# Redesigning a minibinder against a Corallococcus DUF2380 protein

The target was a DUF2380 domain-containing protein from Corallococcus.

Target sequence: MPSEVKRQKAMEEWAKRPKERHHIFPQAFKNHFDAKLIDIHQYVIAIDADLHRRIHRGAGGGPWNQDWQIFIDDQGQRGSREQHFDYASLMIQKYGLFGLTMTYWQQVDLAPIPVGD

Starting binder sequence: MKKLKASVIAEPEEDGSAILIIRVRTEKKVLAYINYDLGDPYMLAKLNPGISEEEKKELERLADELDDFIYEEAKKAKSKEELVKRVIEFIESQ

Folding the sequences together gives this model.
Amino acid sequence: MPSEVKRQKAMEEWAKRPKERHHIFPQAFKNHFDAKLIDIHQYVIAIDADLHRRIHRGAGGGPWNQDWQIFIDDQGQRGSREQHFDYASLMIQKYGLFGLTMTYWQQVDLAPIPVGD
Amino acid sequence: MKKLKASVIAEPEEDGSAILIIRVRTEKKVLAYINYDLGDPYMLAKLNPGISEEEKKELERLADELDDFIYEEAKKAKSKEELVKRVIEFIESQ
């Protein structure tokens, strides 16, 4: 199968999959991010619902929230606003959000997307 | 078998979504406080530090099942009030 046909088919399949809103900076830590002058509602993306479920699965908000908790406990209290965005970039890389949403992501604004209506 | 009681409210969020605030208890004590963010679906459960190891294991199982239940029921419920009622019934049926 030619690589362009393969890419086209992957884009069509991704577009059909359910999406969910994902706060890059979790709402659970909103007070912390407010103190860093980070408005969490401006950094919301639409990602695949199955992926979003996996990164948030579990009683502690999933590995996504647990990694943010570790950063906040270890470095975030004294860390600069820029260090928080650097960590967000590492999180996006670690959880493959960039790879799964690249085709769709580049076409979607970072504005909040309503859940279910 | 333990008899669980739940209180659940839906608190509105600034982005138009809501958080379910859930308190799980027995007749003797509160076991856990659980928040479920309906707008960015995930759970945060905080277990009462005074619970036994047996209670902790049971609550961890309950939290996993409740996470799945709320995720699916939120898609079906016609209102937040209906969802709250279903969540209470789920917890108290355990």
């Amino acid at each position: 199968m030619p690589s362009e046909v393969k890419r086209q088919k992957a884009m069509e399949e991704w577009a059909k999959r359910p999406k969910e809103r994902h706060h890059i900076f979790p709402q659970a830590f909103k007070n912390h991010f407010d103190a860093k002058l980070i408005d969490i509602h401006q950094y919301v993306i639409a990602i695949d619902a199955d992926l979003h479920r996996r990164i948030h699965r579990g009683a502690g908000g999933g590995p996504w929230n647990q990694d943010w908790q570790i950063f906040i406990d270890d470095q975030g209290q004294r860390g600069s606003r820029e260090q928080h965005f650097d960590y967000a970039s590492l999180m996006i890389q670690k959880y493959g959000l960039f790879g799964l949403t690249m085709t769709y992501w580049q076409q979607v604004d970072l504005a909040p997307i309503p859940v279910g209506d | 078998m333990k008899k669980l009681k739940a209180s659940v409210i839906a608190e509105p969020e600034e982005d138009g979504s809501a958080i379910l605030i859930i308190r799980v208890r027995t007749e003797k004590k509160v076991l856990a406080y659980i928040n479920y963010d309906l707008g960015d679906p995930y759970m945060l459960a905080k277990l009462n530090p005074g619970i036994s190891e047996e209670e902790k294991k049971e609550l961890e199982r309950l939290a996993d099942e409740l996470d799945d239940f709320i995720y699916e029921e939120a898609k079906k419920a016609k209102s937040k009030e209906e969802l709250v009622k279903r969540v209470i019934e789920f917890i108290e049926s355990q």

Every structure here was computed rather than measured, and every verdict on binding is a prediction drawn from the modeled interface.

1. The first mutant was Y36->R + D64->S. In the starting binder, the initial baseline, strand residue Y36 grazed target R53 and helix residue D64 grazed target R57. There was reason to expect that the pair weakened binding, and it was dropped. The mutant could not be placed on the target with confidence. Adding a positive charge and removing a negative one beside two arginines may have been unfavorable.

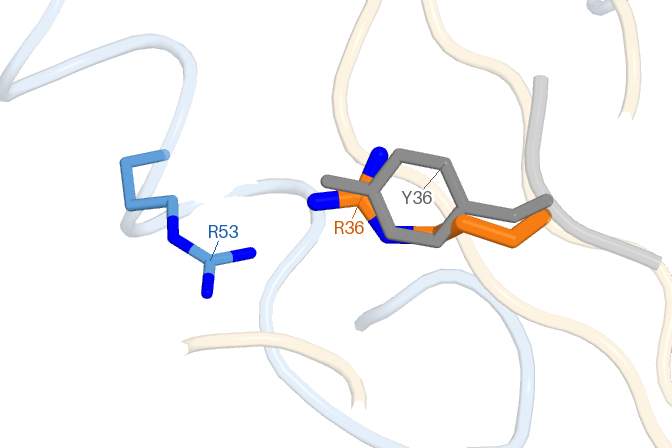
Y36->R near target R53, overlaid on the baseline pose, with the old side chain in gray, the new one in orange and the target in blue. Here and below, any dashes link polar atoms that lie close in one sampled model; the text counts only contacts that most of the models share.

2. D37->E + D67->F changed two binder aspartates. D37, on the third strand, hydrogen-bonded to target Q27, while D67, on the first helix, formed a salt bridge with target R53 and a hydrogen bond to the backbone of G58. The predicted interaction suffered, and no reliable pose emerged. Phenylalanine can make neither of D67's polar contacts, a plausible cause, though the longer acid at 37 may have contributed.

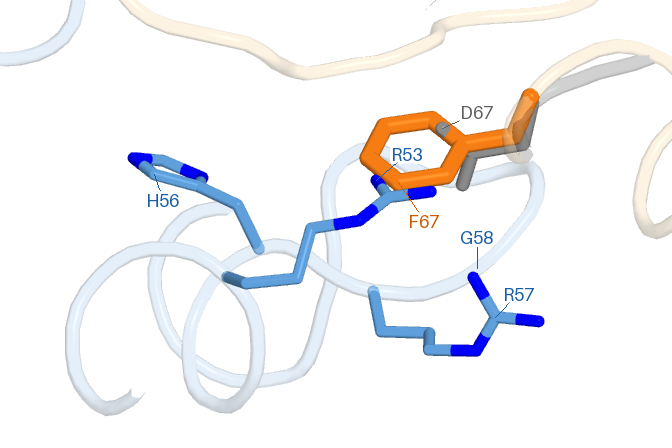
D67->F overlaid on the baseline pose, with target R53, H56, R57 and G58.

3. A45->V enlarged a residue on the binder's fourth strand that rested against target A59 and shared a backbone hydrogen bond with it. On this prediction, binding would be about the same, so the baseline stayed. Valine made no steady contact, but the backbone of binder D64 gained a hydrogen bond to target R57, perhaps offsetting the loss.

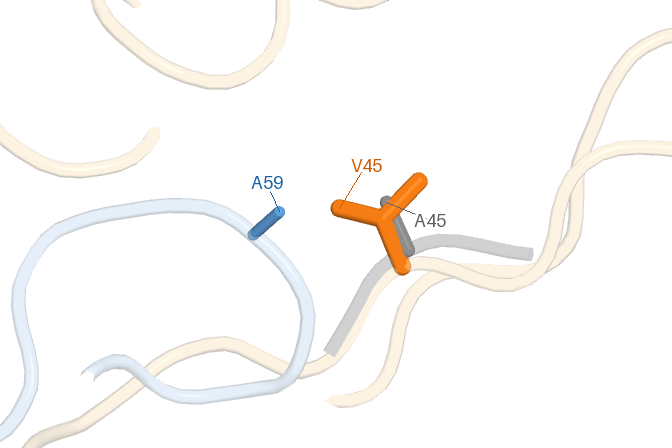
A45->V beside target A59.

4. E14->D + D67->V shortened a first-strand glutamate that brushed target K30 and H41, and replaced the aspartate bonded to target R53 and G58. Weaker binding was to be expected, and the mutant's placement was uncertain. Both mutants with a hydrophobic residue at 67 had now fared poorly, suggesting that R53 needed its acidic partner, although neither tested that position alone.

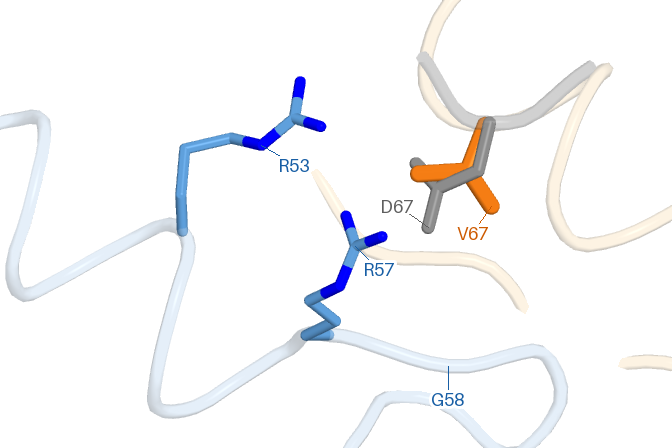
D67->V with target R53, R57 and G58.

5. In E14->H + L44->I, the binder's glutamate had lightly touched target K30 and H41, and its fourth-strand leucine had lain against target G60. The modeled interaction benefited, and this mutant became the baseline. H14 packed against target H41 and Y104 and hydrogen-bonded to the latter, while binder D15 lost its packing on H41. I44 kept target G60 and also reached A28. A ring beside two aromatic residues and a branched side chain beside two small ones could each have improved the fit.

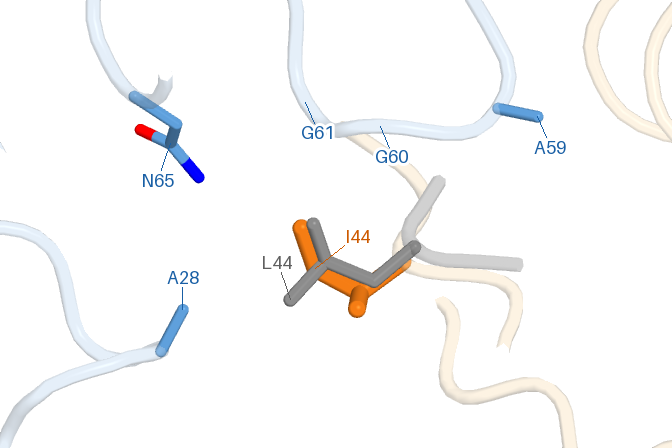
L44->I with target A28, A59, G60, G61 and N65.

6. M43->I replaced a fourth-strand methionine that leaned on target A59 and made a backbone-to-backbone hydrogen bond with G61. On this prediction, the replacement would strengthen binding, and it joined the baseline. I43 itself only skimmed target G58, A59 and G61. Elsewhere, binder I19, D40 and P41 gained packing against target Q27, H23 and H52, respectively, while binder Y42 lost its hydrogen bond to the backbone of target A28. The benefit was probably indirect, with the shorter, stiffer side chain letting the adjacent loop settle differently.

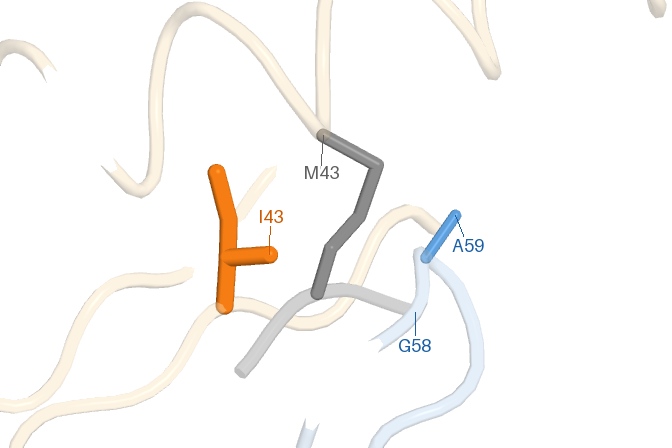
M43->I beside target G58 and A59.

7. D15->Q put a longer, neutral side chain in a binder loop. D15 had formed a salt bridge with target R21 at the start, but had no steady contact in the current baseline. There was reason to expect much weaker binding, and no dependable pose was found. The baseline's contacts did not explain this, though the charge or a local effect on loop shape may have mattered.

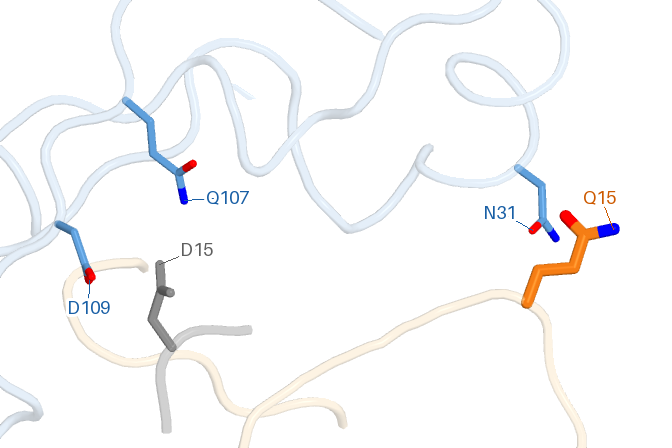
D15->Q overlaid on the baseline pose, with target N31, Q107 and D109.

8. P41->I + A77->S altered two binder loop residues. P41 sat against target E20 and H52, whereas A77 had no lasting contact with the target. The predicted interaction suffered badly, leaving the binding geometry unresolved. Proline restricts the backbone, so losing it may have loosened the loop carrying binder D40 and Y42, but an effect of the serine could not be excluded.

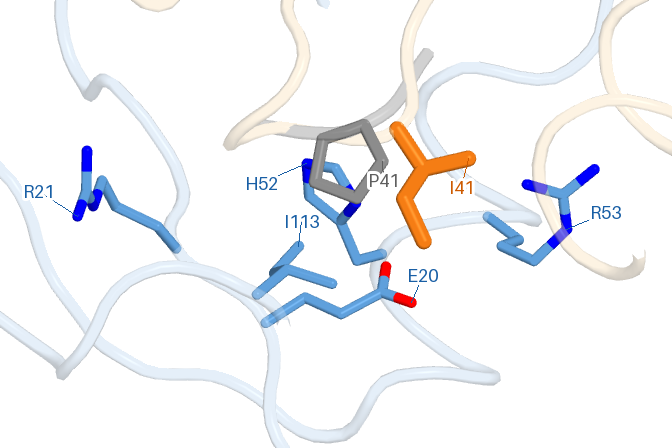
P41->I overlaid on the baseline pose, with target E20, R21, H52, R53 and I113.

9. P41->Y + K75->M exchanged the same proline, with its contacts to target E20 and H52, for an aromatic residue, and changed a first-helix lysine that had no steady target partner. On this prediction, binding would be far weaker. The mutant had no trustworthy placement. Tyrosine is much bulkier than proline and lacks its backbone constraint, either of which could have disturbed the loop, though the methionine's share was unknown.

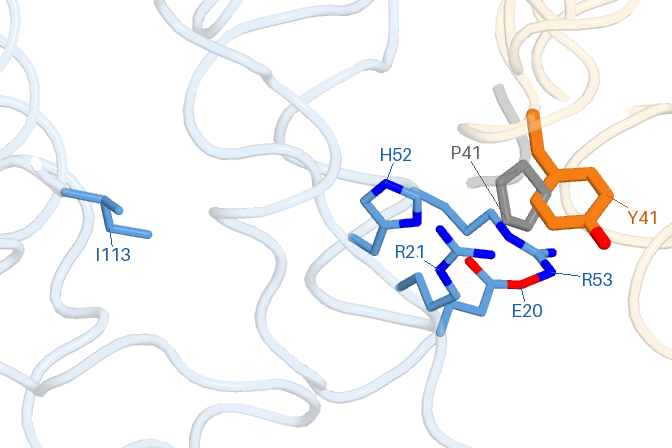
P41->Y with target E20, R21, H52, R53 and I113.

10. Y42->L replaced a binder loop tyrosine that nestled against target H56, G61 and N65. There was reason to expect that this made binding much weaker, and the complex could not be modeled confidently. Leucine is hydrophobic but has neither tyrosine's reach nor its flat ring and hydroxyl, which likely suited this partly polar patch.

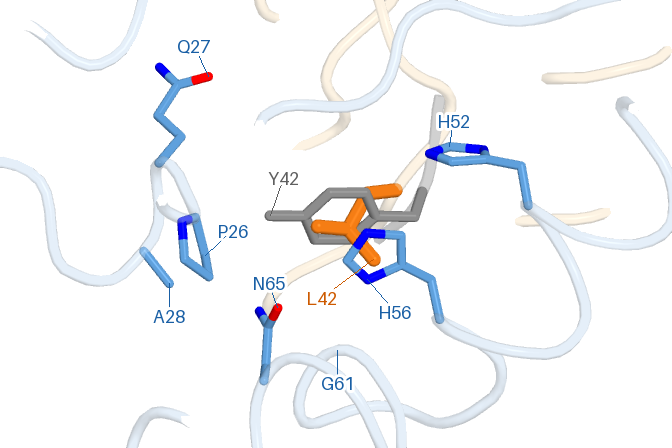
Y42->L overlaid on the baseline pose, with target residues including H56, G61 and N65.

11. Y71->W enlarged an aromatic residue on the binder's first helix, where tyrosine packed against target E20 and R53 and hydrogen-bonded to E20. The computed interaction suffered severely, with no convincing pose. Being aromatic was apparently not enough: tryptophan's wider ring cannot put a hydrogen-bond donor where tyrosine holds its hydroxyl.

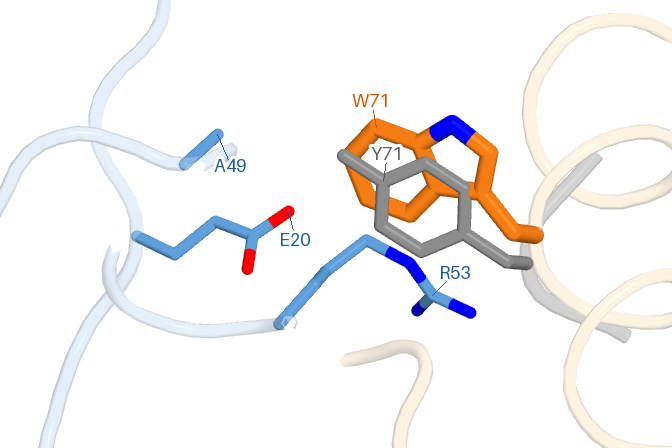
Y71->W overlaid on the baseline pose, with target E20, A49 and R53.

12. P41->V changed only the loop proline that touched target E20 and H52. On this prediction, the replacement would make binding far weaker. Valine kept both contacts, but its neighbors shifted. Binder D40 lost its side-chain hydrogen bonds to target H52 and the H23 backbone, instead bonding to Q27 and, through its own backbone, to H52. Binder Y42 regained its bond to target A28, and binder I19 left target Q27. This suggested that proline mattered mainly for positioning the loop around it.

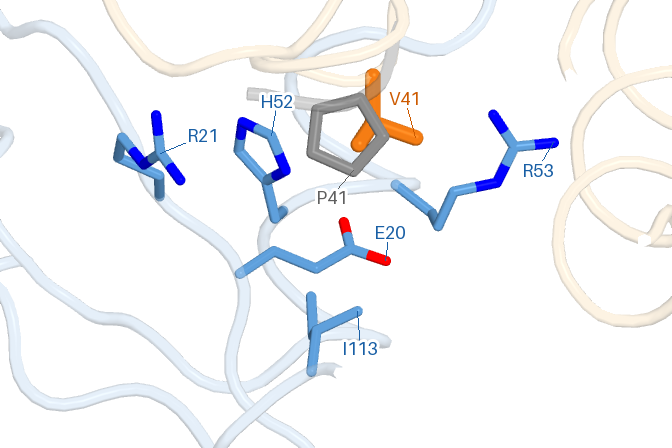
P41->V with target E20, R21, H52, R53 and I113.

13. Y71->Q + A77->W removed the helix tyrosine that engaged target E20 and R53, and added bulk at a loop position with no steady contact. Much weaker binding was to be expected, and no clear pose emerged. Glutamine can donate a hydrogen bond but has no ring to lay against arginine. Position 71 may therefore have needed both ring and hydroxyl, although W77 could also have done harm.

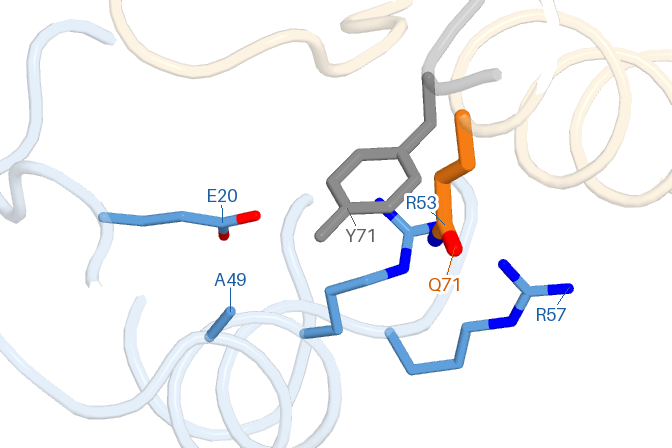
Y71->Q overlaid on the baseline pose, with target E20, A49, R53 and R57.

14. Y42->T + I44->H replaced the loop tyrosine lying on target H56, G61 and N65, along with the strand isoleucine on target A28. The predicted interaction suffered. T42 kept only H56, while H44 packed against target A28, F29 and G60 and hydrogen-bonded to N65 and the G60 backbone. These new contacts may have partly made up for the missing tyrosine ring, since the setback was smaller than with Y42->L.

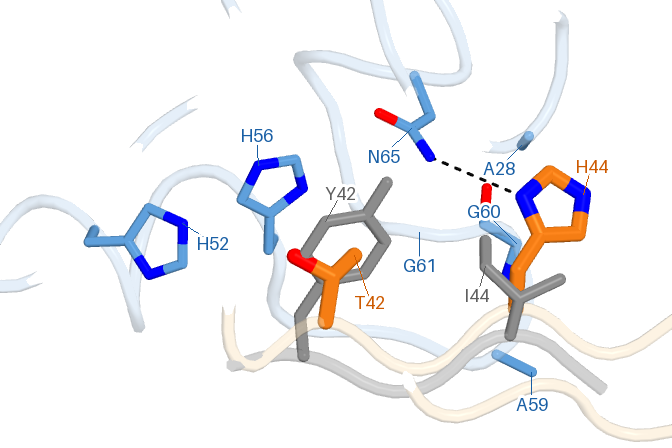
Y42->T + I44->H with target residues including A28, H56, G60, G61 and N65.

15. D37->Q + D40->Q turned two binder acids into longer amides. Strand residue D37 by now only brushed target H23 and Q27. Loop residue D40 packed against target H22 and H23 and hydrogen-bonded to H52 and to both the side chain and backbone of H23. On this prediction, binding would be much weaker, and the mutant had no reliable placement. Losing D40 seemed the likelier cause, as a short carboxylate is well suited to accepting hydrogen bonds among histidines, but the replacements were not separated.

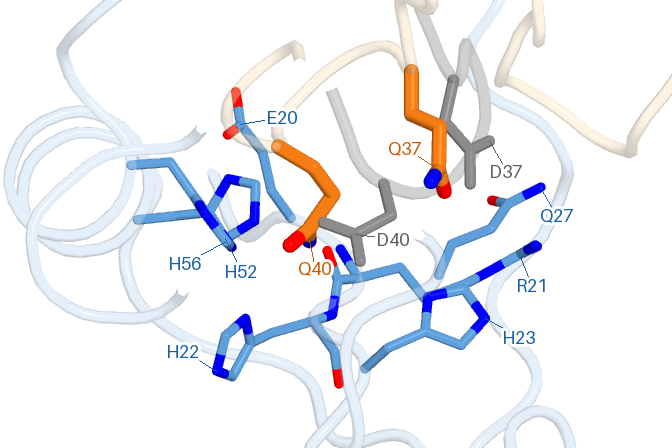
D37->Q + D40->Q overlaid on the baseline pose, with target residues including H22, H23, Q27 and H52.

16. D67->Q + K80->H neutralized the helix aspartate, now salt-bridged to both target R53 and R57, and changed a second-helix lysine with no steady contact. There was reason to expect far weaker binding, and the pose was uncertain. A polar replacement at 67 had fared no better than the hydrophobic ones, pointing to the charge itself, though each came with a second change.

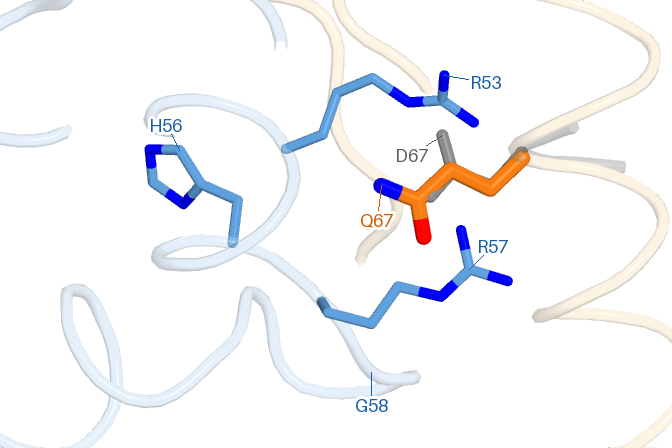
D67->Q with target R53, H56, R57 and G58.

17. P41->A + I44->L replaced the proline on target E20 and H52, and restored leucine where isoleucine touched target A28. The modeled interaction suffered greatly. A41 had no steady contact, and L44 touched target G60 instead of A28. As with P41->V, binder D40 traded its side-chain bond to target H52 for a backbone one, binder Y42 bonded to target A28, and binder I19 left target Q27. Binder I43 gained packing on target A59, but binder D67 lost its bridge to target R57. The repeated shifts again suggested a loop that depended on proline.

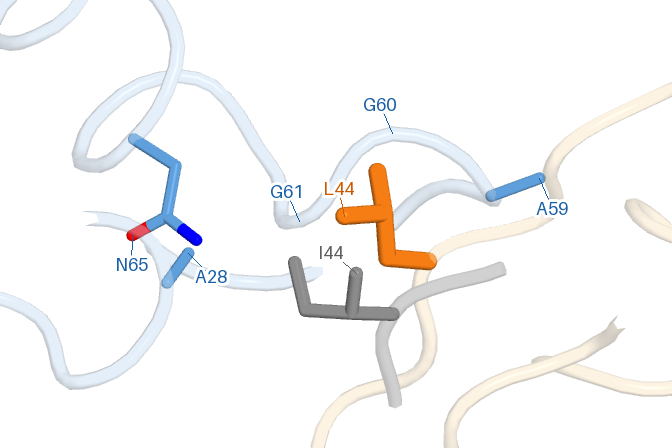
I44->L with target A28, A59, G60, G61 and N65.

18. D15->A trimmed the binder loop aspartate that had no steady target contact in the baseline. On this prediction, binding would be far weaker, and no dependable pose was found. The contacts again offered no explanation. With both a longer and a shorter neutral residue faring badly, aspartate's charge or its ability to support a turn seemed more relevant than size.

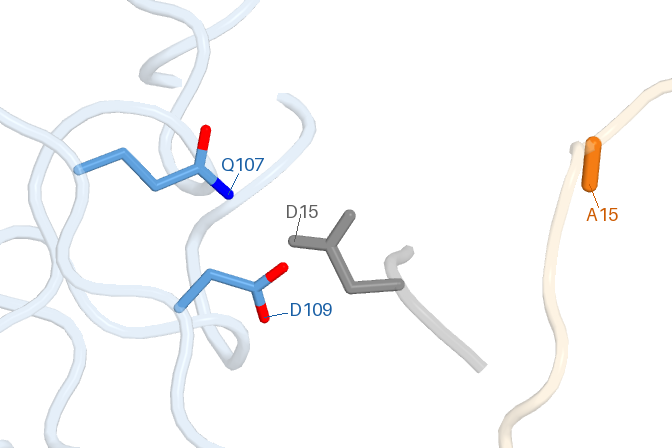
D15->A overlaid on the baseline pose, with target Q107 and D109.

19. I9->F + I44->V enlarged a first-strand residue with no steady target contact and shortened the fourth-strand residue resting on target A28. There was reason to expect stronger binding, and the mutant became the baseline. F9 made no steady contact either, and V44 kept A28. Binder D64 gained packing and a salt bridge with target R57, while binder P41 lost its packing on target H52. Either replacement could have adjusted how the binder sat, bringing another acid to the arginines.

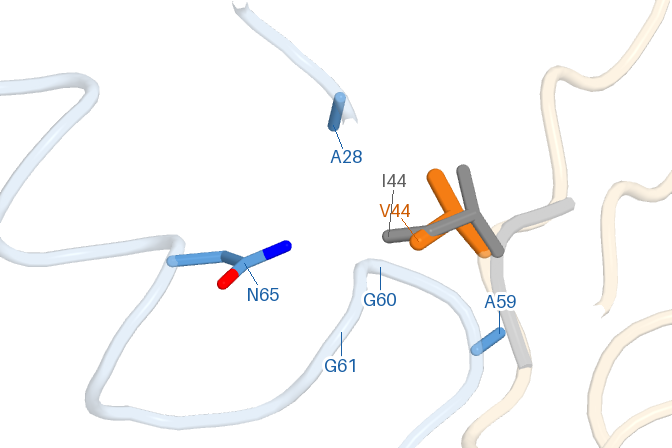
I44->V with target A28, A59, G60, G61 and N65.

The best design was mutant 19, which carried I9->F + E14->H + M43->I + L44->V relative to the start. It was predicted to bind far better than the starting binder, with a confidently modeled interface.

Final binder sequence: MKKLKASVFAEPEHDGSAILIIRVRTEKKVLAYINYDLGDPYIVAKLNPGISEEEKKELERLADELDDFIYEEAKKAKSKEELVKRVIEFIESQ

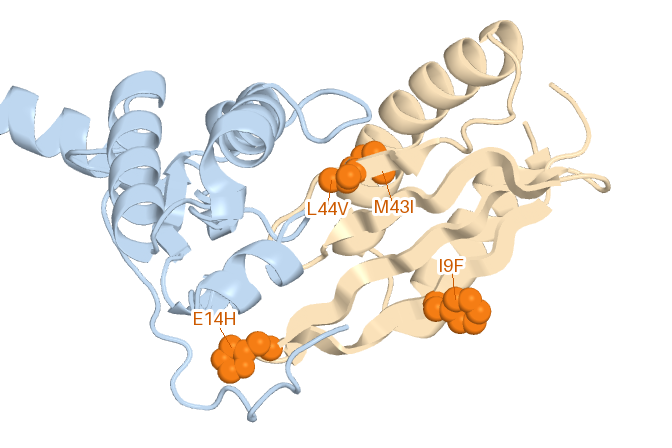
The whole final complex, with the target in pale blue, the binder in pale orange and the side chains that differ from the start as orange spheres.

The predictions favored a binder with an acidic helix face against the target's arginines. Binder D67 and D68 each bridged target R53 and R57, and binder D64 also paired with R57. On the same helix, Y71 supplied a ring against target E20 and R53 and a hydrogen bond to E20. In the binder's central loop, they favored aspartate at 40 for target H23 and H52, proline at 41, probably for backbone shape, and tyrosine at 42 for target H56, G61 and N65.

Along the binder's fourth strand, compact hydrophobic residues did best: I43 and A45 made backbone hydrogen bonds with target G61 and A59, and V44 rested on target A28. Valine was also tolerated at 45. Near the end of the first strand, binder E13 and H14 met target H41, and aspartate was preferred at 15, where it bridged to target R21 in the final model.

The changes to avoid, on these predictions, were removing the acids at binder positions 15, 40 and 67, replacing P41, and exchanging Y42 or Y71, even for another large side chain. The case for 40 and 67 rested on paired replacements, while 15, 41, 42 and 71 were each tested alone.